The target was large ribosomal subunit protein uL24 from Candidatus Uhrbacteria, or possibly one domain of it. The binder was a nanobody, numbered here sequentially along its chain.

Target sequence: MTIKTGDNVKILLGKDRGKVGKVVQIFPAYQKVVVEGLNMMKKHLKKRGKQAGKKIEYASPMHISNVALVGKDGKTAGRIGVSTTEKDGKIHKHRVLRHAGAEEVIE

Starting nanobody: QVQLQESGGGLVQPGGSLRLSCAASGSTSGILNTGWYRQPPGKQREWVATIFFSGRTYYADSVKGRFAISRDNAKNTVYLQMNDLKPEDTAVYYCNADTRDGDSWGQGTQVTVSS

Predicted complex (target, then binder):
């Protein structure tokens, strides 16, 4: 799963289509991500003893097929790649977004 | 459809400040993010800053710490505060608003930084 916590993603369908948000949690086994403030759902918590029930809001996980990685300007990138740099004799690998012949490092 | 009008450009000395405004009209409830781009003389248009629907902001490395993007939803206006201006910041500055069906551009405002 190539999406990581901290990445910016655009929502591809549903009520939040076109909005961009930061990935705050990933679930690799289910290929799902949680995007901050998007895909908000309401849940009614049942009564417990003498405590009254209540309603809460939470950001529900979304399947990765419903999001796309985007750059800092919010534009949809072409594809994810890996780039390398050499610093102090060490090789460092970075994820990159490749778009129209340009690269933006995303880590 | 969304219409954008930039304002606030002008001539300023190095080290000076300007604030650009991007006023949006039309179907403004459909705006998902707003950004500033600039086209220096003889160069390609380049990204400067973006404010997303969430309010999160991002900046090009060349302007970090000097420029600040902000939004006033009541006025449908996005601002770019430009401080510590340098000759390299000379460009036509464009506002861009992204919507579900594409994006809209303003006509641009000239910023000239010259001694």
């Amino acid at each position: 799963m190539t999406i990581k916590t901290g990445d910016n993603v655009k929502i591809l369908l549903g009520k939040d289509r076109g909005k961009v948000g930061k990935v705050v949690q990933i679930f690799p086994a289910y290929q799902k991500v949680v995007v901050e403030g998007l895909n908000m759902m309401k849940k009614h918590l049942k009564k417990r003893g003498k405590q009254a029930g209540k309603k809460i809001e939470y950001a529900s996980p979304m399947h990765i097929s419903n999001v796309a990685l985007v750059g800092k300007d919010g534009k949809t990138a072409g594809r994810i790649g890996v780039s390398t740099t050499e610093k102090d004799g060490k090789i460092h690998k970075h994820r990159v977004l490749r778009h129209a012949g340009a690269e933006e490092v995303i880590e | 459809q969304v219409q954008l009008q930039e304002s606030g450009g002008g001539l300023v000395q190095p080290g000076g400040s300007l604030r650009l405004s991007c006023a949006a009209s039309g179907s403004t409830s459909g705006i998902l993010n707003t950004g500033w781009y600039r086209q220096p003389p003889g160069k390609q248009r380049e990204w400067v800053a973006t404010i997303f629907f969430s309010g999160r902001t991002y900046y090009a490395d060349s302007v970090k710490g000097r420029f600040a993007i902000s939004r006033d939803n009541a006025k449908n206006t996005v601002y770019l505060q430009m401080n510590d201006l340098k000759p390299e910041d000379t460009a036509v500055y464009y506002c861009n608003a992204d919507t579900r069906d594409g994006d809209s551009w303003g006509q641009g405002t000239q910023v000239t930084v010259s001694s």

The site on the target comprised Gly6, Asn8 and Lys19 to Lys22 in strands, together with Gly37, Leu38 and Gly71 to Lys75 in loops. Every structure and binding effect described here was predicted by computation, not measured. Each variant was built on the incumbent, the best design up to that point, and its substitutions were carried forward only if it displaced that design.

## Variant 1: R56Q

R56Q moved predicted binding downward. In CDR2, Arg56 had rested against target Lys22 and formed a salt bridge with target Glu36. Glutamine is shorter and neutral, so losing that bridge was a plausible cause, although the variant could not be placed reliably on the target.

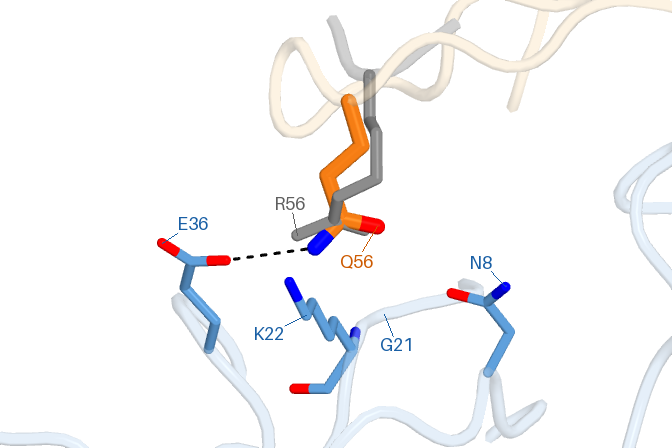
R56Q near target Lys22 and Glu36, with the old side chain gray, the new one orange and target residues blue. In every panel, a dashed line is a polar contact in that particular model; a bond that most other predictions lack is treated as absent in the text.

## Variant 2: L32I

The L32I variant was predicted to bind worse than the incumbent. Leu32 in CDR1 had lain against target Gly18 and Lys19, while the isoleucine version yielded no trustworthy complex. Isoleucine is similarly hydrophobic but branches nearer the backbone, suggesting that shape mattered here.

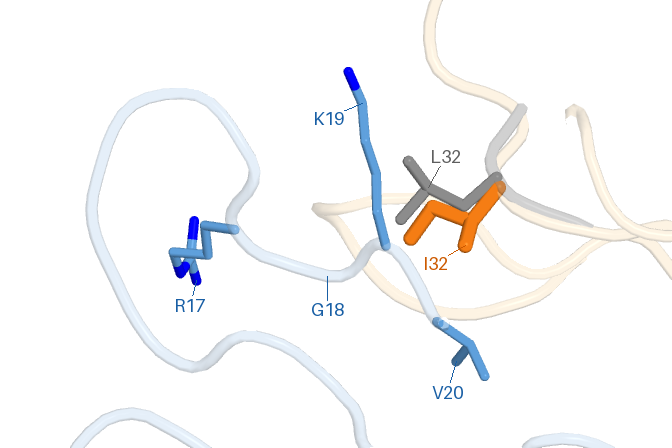
L32I overlaid on the earlier pose, near target Gly18 and Lys19.

## Variant 3: F53Y/R100Y

Once F53Y/R100Y was introduced, the nanobody became a weaker binder in the model. Phe53 in CDR2 had made no consistent contact, while Arg100 in CDR3 had pressed against target Arg17 despite their like charges. Removing that repulsion might have been expected to help, but the binding arrangement became uncertain and the old contacts did not explain the loss.

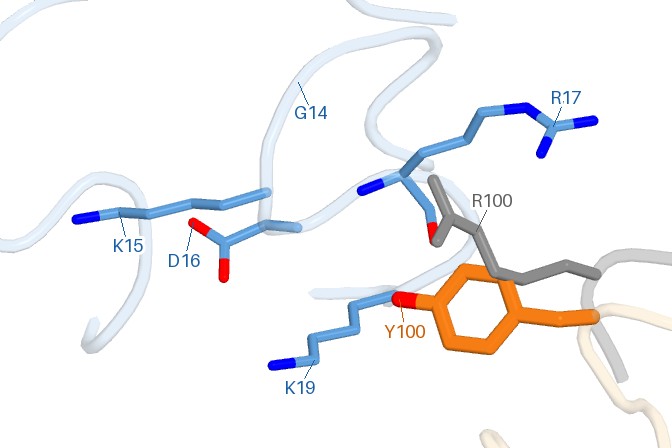
R100Y overlaid on the earlier pose, near target Arg17 and Lys19.

## Variant 4: D98Y

For the D98Y variant, predicted binding strength grew, making it the incumbent. Asp98 in CDR3 had only grazed target Lys10, Gly74 and Lys75, whereas Tyr98 settled against target Val20 and Gly74. Trading a poorly engaged charge for nonpolar contact probably helped.

The nanobody also shifted. Its Leu32 left target Gly18 for Val20, Gly21 and Lys22, and its Phe52 lost contact with target Val20 and Asp73.

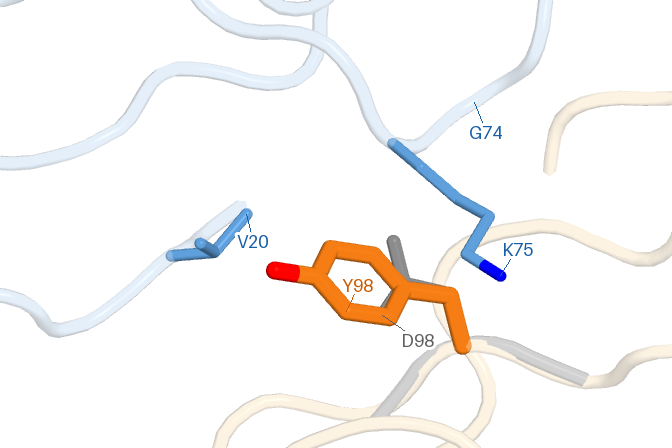
D98Y near target Val20, Gly74 and Lys75, with the old binder overlaid on the new pose.

## Variant 5: F53R/Y58S

Computationally, F53R/Y58S bound less well than the incumbent. Phe53 had by now come to rest on target Lys22, but Arg53 found no steady partner, perhaps because of like-charge repulsion. Ser58 hydrogen-bonded to the backbone of target Lys72, giving up the packing of Tyr58 against target Lys72 and Ile106. As the pose moved, binder Asn33 also lost its hydrogen bond to target Asn8.

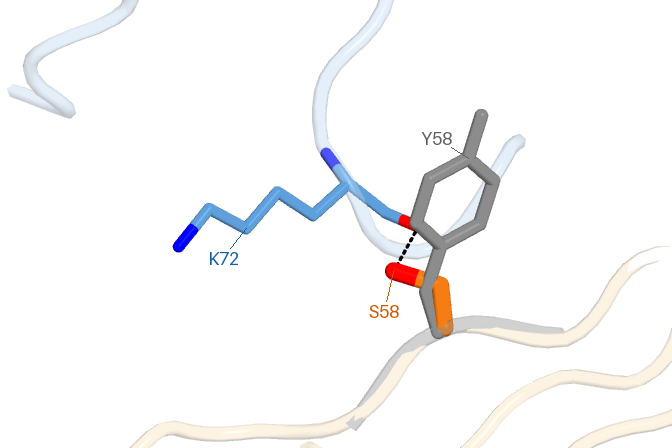
Y58S beside target Lys72, with the old binder overlaid on the new pose.

## Variant 6: L32G/D103W

L32G/D103W sent predicted binding sharply downward, and no dependable pose emerged. Glycine removed the side chain that had covered target Val20, Gly21 and Lys22. Tryptophan removed the charge with which Asp103 in CDR3 had paired with target Lys75. Either loss could have been costly.

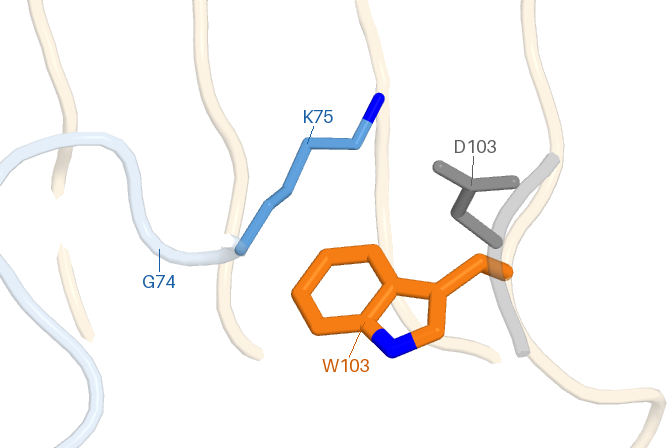
D103W overlaid on the earlier pose, near target Gly74 and Lys75.

## Variant 7: I31F/F52Y

Set against the incumbent, I31F/F52Y was predicted to bind worse. Ile31 in CDR1 had brushed target Lys22, and Phe31 made no lasting contact. In CDR2, Tyr52 kept the packing of Phe52 on target Asn8 and Gly74, reached target Val20, and hydrogen-bonded to the backbone of target Gly71 and Lys72.

However, the pose shifted, sliding binder Leu32 back to target Gly18 and Lys19 and bringing binder Arg56 near the like charge of target Lys22. These changes may have outweighed the new bonds.

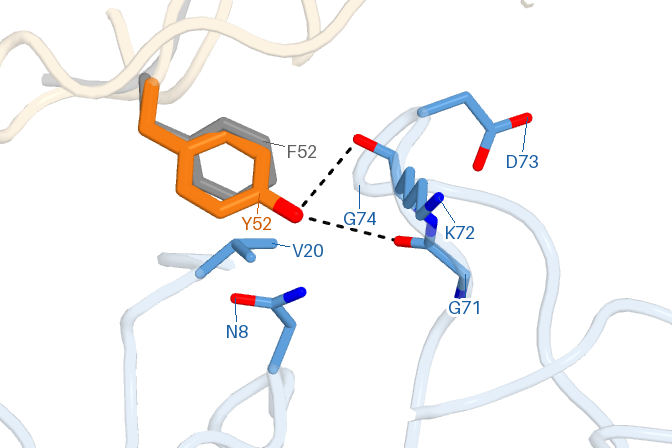
F52Y near target Asn8, Val20, Gly71 and Lys72, with the old binder overlaid on the new pose.

## Variant 8: F52Y/F53N

With F52Y/F53N in place, the nanobody became a much weaker predicted binder. Tyr52 again hydrogen-bonded to the backbone of target Gly71 but no longer packed on target Gly74, and Asn53 gave up the contact with target Lys22. Binder Leu32 also lost target Gly21 and Lys22. The added hydrogen bond apparently could not offset the thinner packing.

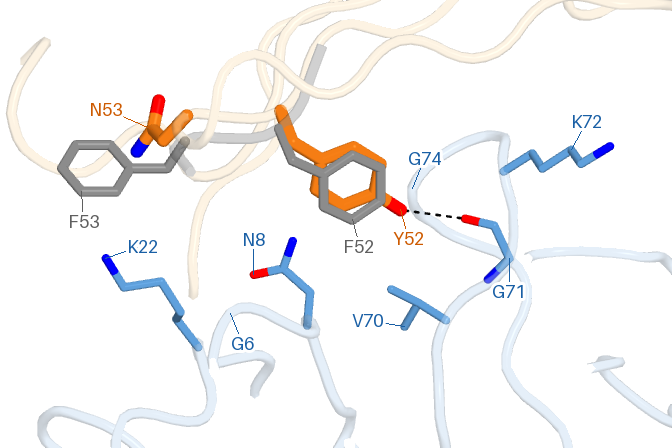
F52Y/F53N near target Asn8, Lys22, Gly71 and Gly74.

## Variant 9: L32M/Y98L

For L32M/Y98L, computed binding strength shrank greatly. Leu32 and Tyr98 had both touched target Val20, and their replacements left no reliable complex to inspect. Both new side chains were hydrophobic, which suggested that nonpolar character alone was insufficient.

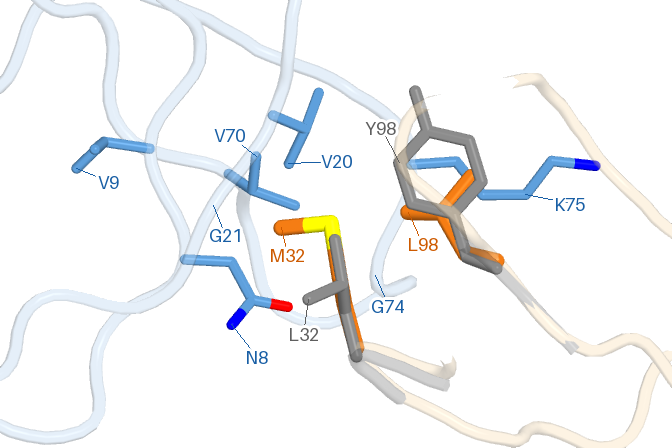
L32M/Y98L overlaid on the earlier pose, near target Val20, Gly21 and Gly74.

## Variant 10: R56S/Y58F

In the calculations, R56S/Y58F compared unfavorably with the incumbent. Arg56, whose salt bridge was now with target Glu107, became a serine that only skimmed target Lys22 and Glu36. Phe58 stayed on target Lys72 but exchanged target Ile106 for Asn8 as the nanobody moved. The lost bridge may have contributed, as may the retreat of binder Leu32 to target Gly18 and Lys19.

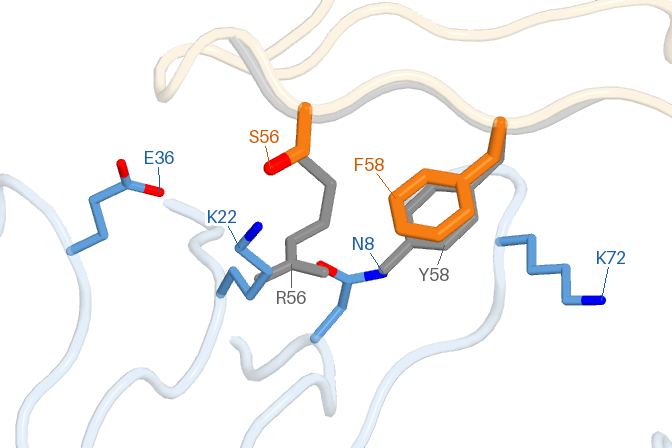
R56S/Y58F near target Asn8, Lys22, Glu36 and Lys72, with the old binder overlaid on the new pose.

## Variant 11: F53N

F53N alone drove predicted binding steeply downward, leaving the pose unresolved. In this background, the ring of Phe53 against target Lys22 seemed important, and a small neutral amide could not replace it. This substitution may therefore have accounted for much of the loss in variant 8.

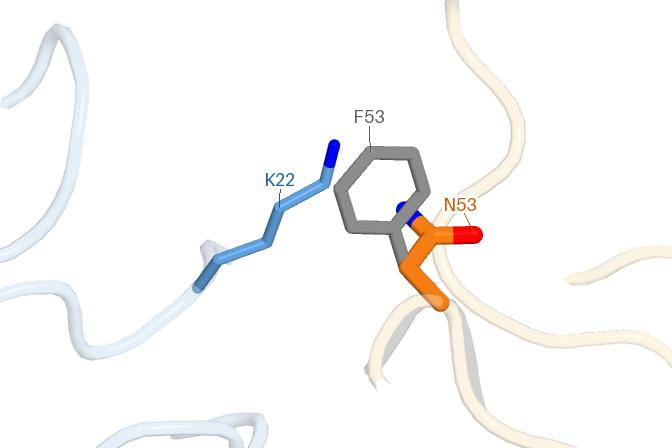
F53N overlaid on the earlier pose, beside target Lys22.

## Variant 12: Y58R

The Y58R variant was judged far worse in predicted binding. Tyr58 had leaned on target Lys72 and Ile106. Arginine removed the ring and would have put a positive charge beside that lysine, a plausible explanation that the uncertain model could not confirm.

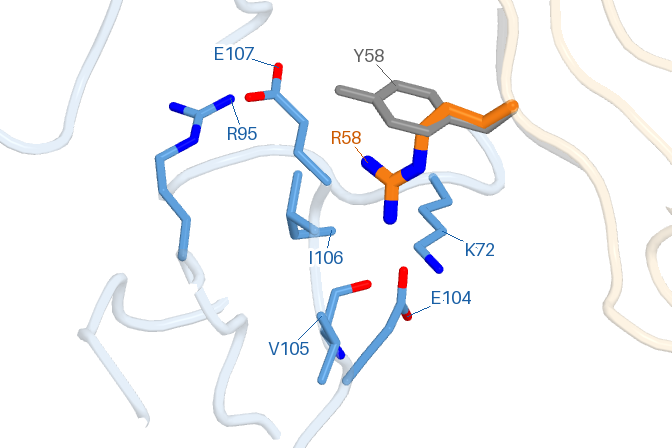
Y58R overlaid on the earlier pose, near target Lys72 and Ile106.

## Variant 13: F52P/Y98F

Introducing F52P/Y98F made the nanobody a far weaker binder by prediction, without a credible pose. Proline removed the ring that had sat on target Asn8 and Gly74, and may have distorted CDR2. Phe98 lacked only the hydroxyl of the tyrosine on target Val20 and Gly74, but its effect could not be separated.

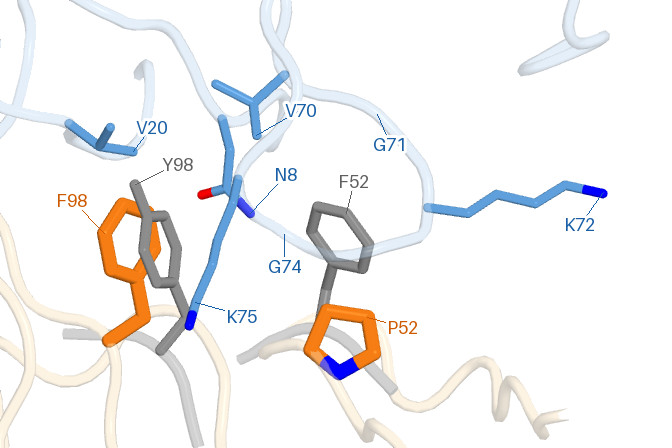
F52P/Y98F near target Asn8, Val20 and Gly74.

## Variant 14: F53N/Y98V

For F53N/Y98V, predicted binding strength rose, and this variant became the incumbent. Asn53 scarcely reached target Lys22, and Val98 packed against target Lys75 instead of Val20 and Gly74. Further along CDR3, Arg100 gained a backbone-to-backbone hydrogen bond with target Val20, and Asp101 a salt bridge with target Lys19. Binder Leu32 lost target Lys22, and binder Tyr58 lost target Ile106.

Since F53N alone had done badly on the same incumbent, Y98V appeared to make the difference, by itself or jointly with Asn53. The smaller valine may have let CDR3 reach the target strand.

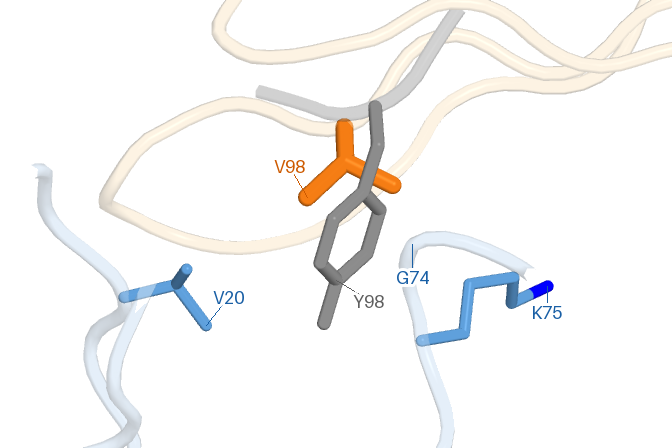
Y98V near target Val20, Gly74 and Lys75.

## Variant 15: L32K/D101E

Computationally, L32K/D101E bound far less well than the incumbent. Leu32 had covered target Val20 and Gly21, but the charged Lys32 made only a glancing contact with that valine. Glu101 kept the negative charge of Asp101 yet lost its salt bridge to target Lys19, and the backbone bond from binder Arg100 to target Val20 disappeared. Having the same charge did not guarantee the same geometry.

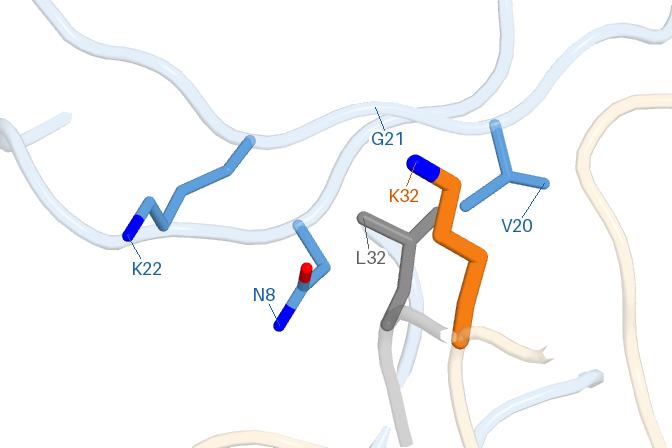
L32K near target Val20, Gly21 and Lys22.

## Variant 16: N53D/S54D

N53D/S54D moved predicted binding upward and became the incumbent. Where Asn53 had hardly touched target Lys22, the similarly sized Asp53 formed a salt bridge with it. Position 54 made no consistent contact before or after, and binder Thr50 lost a hydrogen bond to the backbone of target Lys72. The bridge was the likeliest source of the gain, although Asp54 might have added longer-range attraction and neither was tested alone.

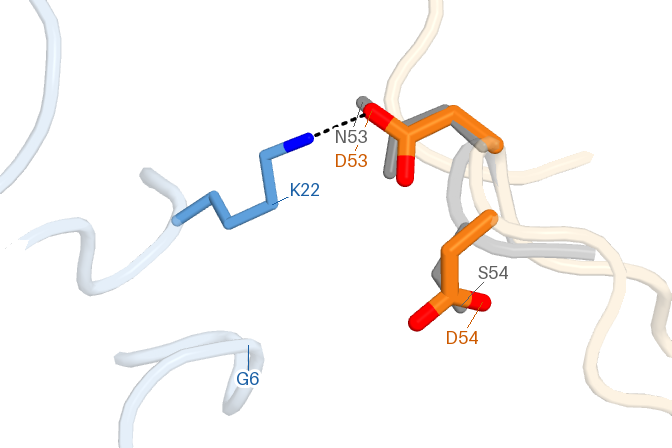
N53D/S54D near target Gly6 and Lys22.

## Variant 17: D101Y/D103G

Compared with the incumbent, D101Y/D103G was predicted to bind far worse. The CDR3 salt bridges to target Lys19 and Lys75 both vanished, neither new residue held a steady contact, and the nanobody adopted a different pose. Together, the two aspartates had probably anchored the loop.

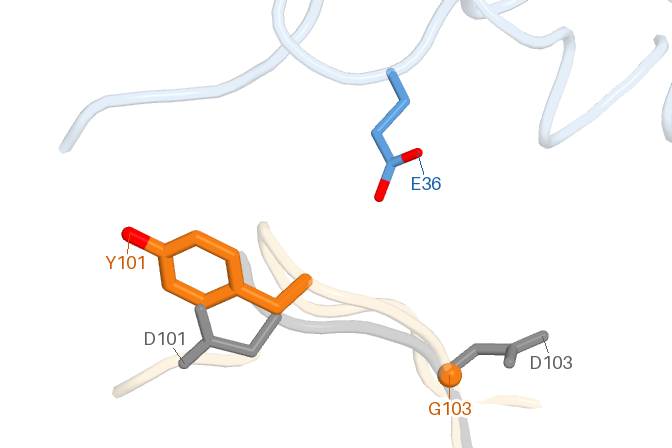
D101Y/D103G with target Glu36, the old binder overlaid on the new pose.

## Variant 18: L32I/Y58E

Once L32I/Y58E was introduced, modelled binding became much weaker. Ile32 still touched target Val20, and Glu58 still lay against target Lys72, though without forming a salt bridge. The losses appeared elsewhere: binder Tyr37 and Arg100 lost hydrogen bonds to the backbone of target Asp73 and Gly37, respectively, and binder Phe52 left target Lys72. Small changes in fit may have spread across the interface.

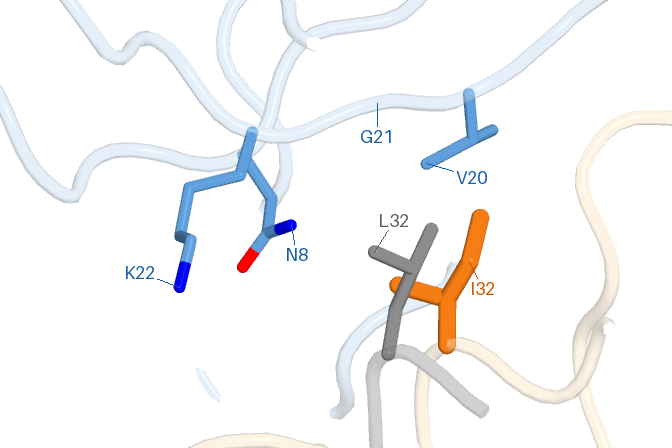
L32I near target Val20 and Gly21.

## Variant 19: Y58L/N96L

For Y58L/N96L, predicted binding strength fell steeply, and the complex could not be modelled with confidence. Tyr58 had rested on target Lys72, while Asn96 at the base of CDR3 had only brushed target Lys75. Losing the aromatic ring was one possible cause, though Leu96 could also have disturbed the loop.

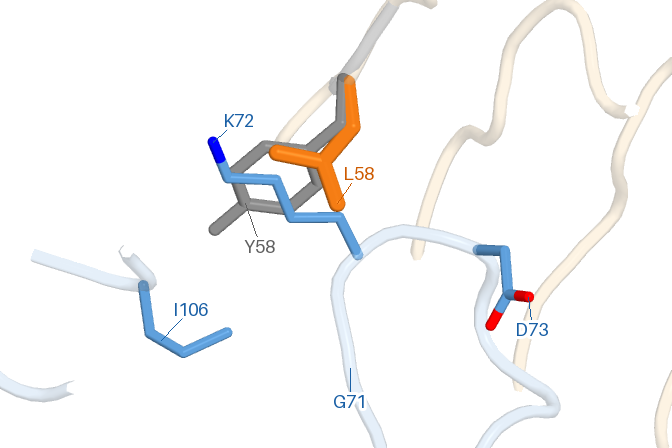
Y58L overlaid on the earlier pose, near target Lys72 and Asp73.

## The final design and what the target wanted

Variant 16 was the best overall, differing from the start by F53D/S54D/D98V. It was predicted to bind far better than the starting nanobody, with moderate confidence in its interface.

Final nanobody: QVQLQESGGGLVQPGGSLRLSCAASGSTSGILNTGWYRQPPGKQREWVATIFDDGRTYYADSVKGRFAISRDNAKNTVYLQMNDLKPEDTAVYYCNAVTRDGDSWGQGTQVTVSS

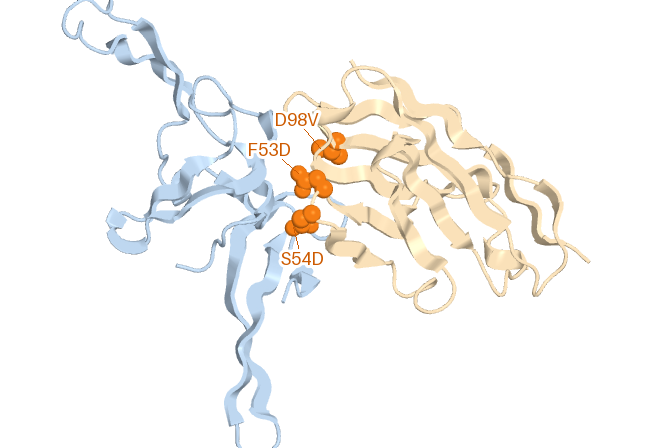
The final complex, with the target pale blue, the binder pale orange and side chains that differ from the start as orange spheres.

The predictions favored acidic side chains placed to meet the target's lysines: binder Asp53 at Lys22, Asp101 at Lys19 and Asp103 at Lys75. They also favored a compact, nonpolar Val98 against target Lys75, in a CDR3 whose Arg100 hydrogen-bonded to the backbone of target Val20 and Gly37.

Around the target's Gly71 to Lys75 loop, the preferred design kept the aromatic binder residues Trp47, Phe52 and Tyr58, while binder Asn33, Tyr37 and Thr50 hydrogen-bonded to the loop's backbone. Leucine remained the favored residue at binder position 32, against target Val20, and arginine at 56, where it finally bonded to the backbone of target Gly6.

The predictions argued against placing positive charges beside the target's lysines, removing or lengthening the CDR3 aspartates at 101 and 103, and replacing Leu32, Phe52 or Tyr58, even conservatively. Much of that evidence came from paired substitutions, so it supported the combination more firmly than any single position.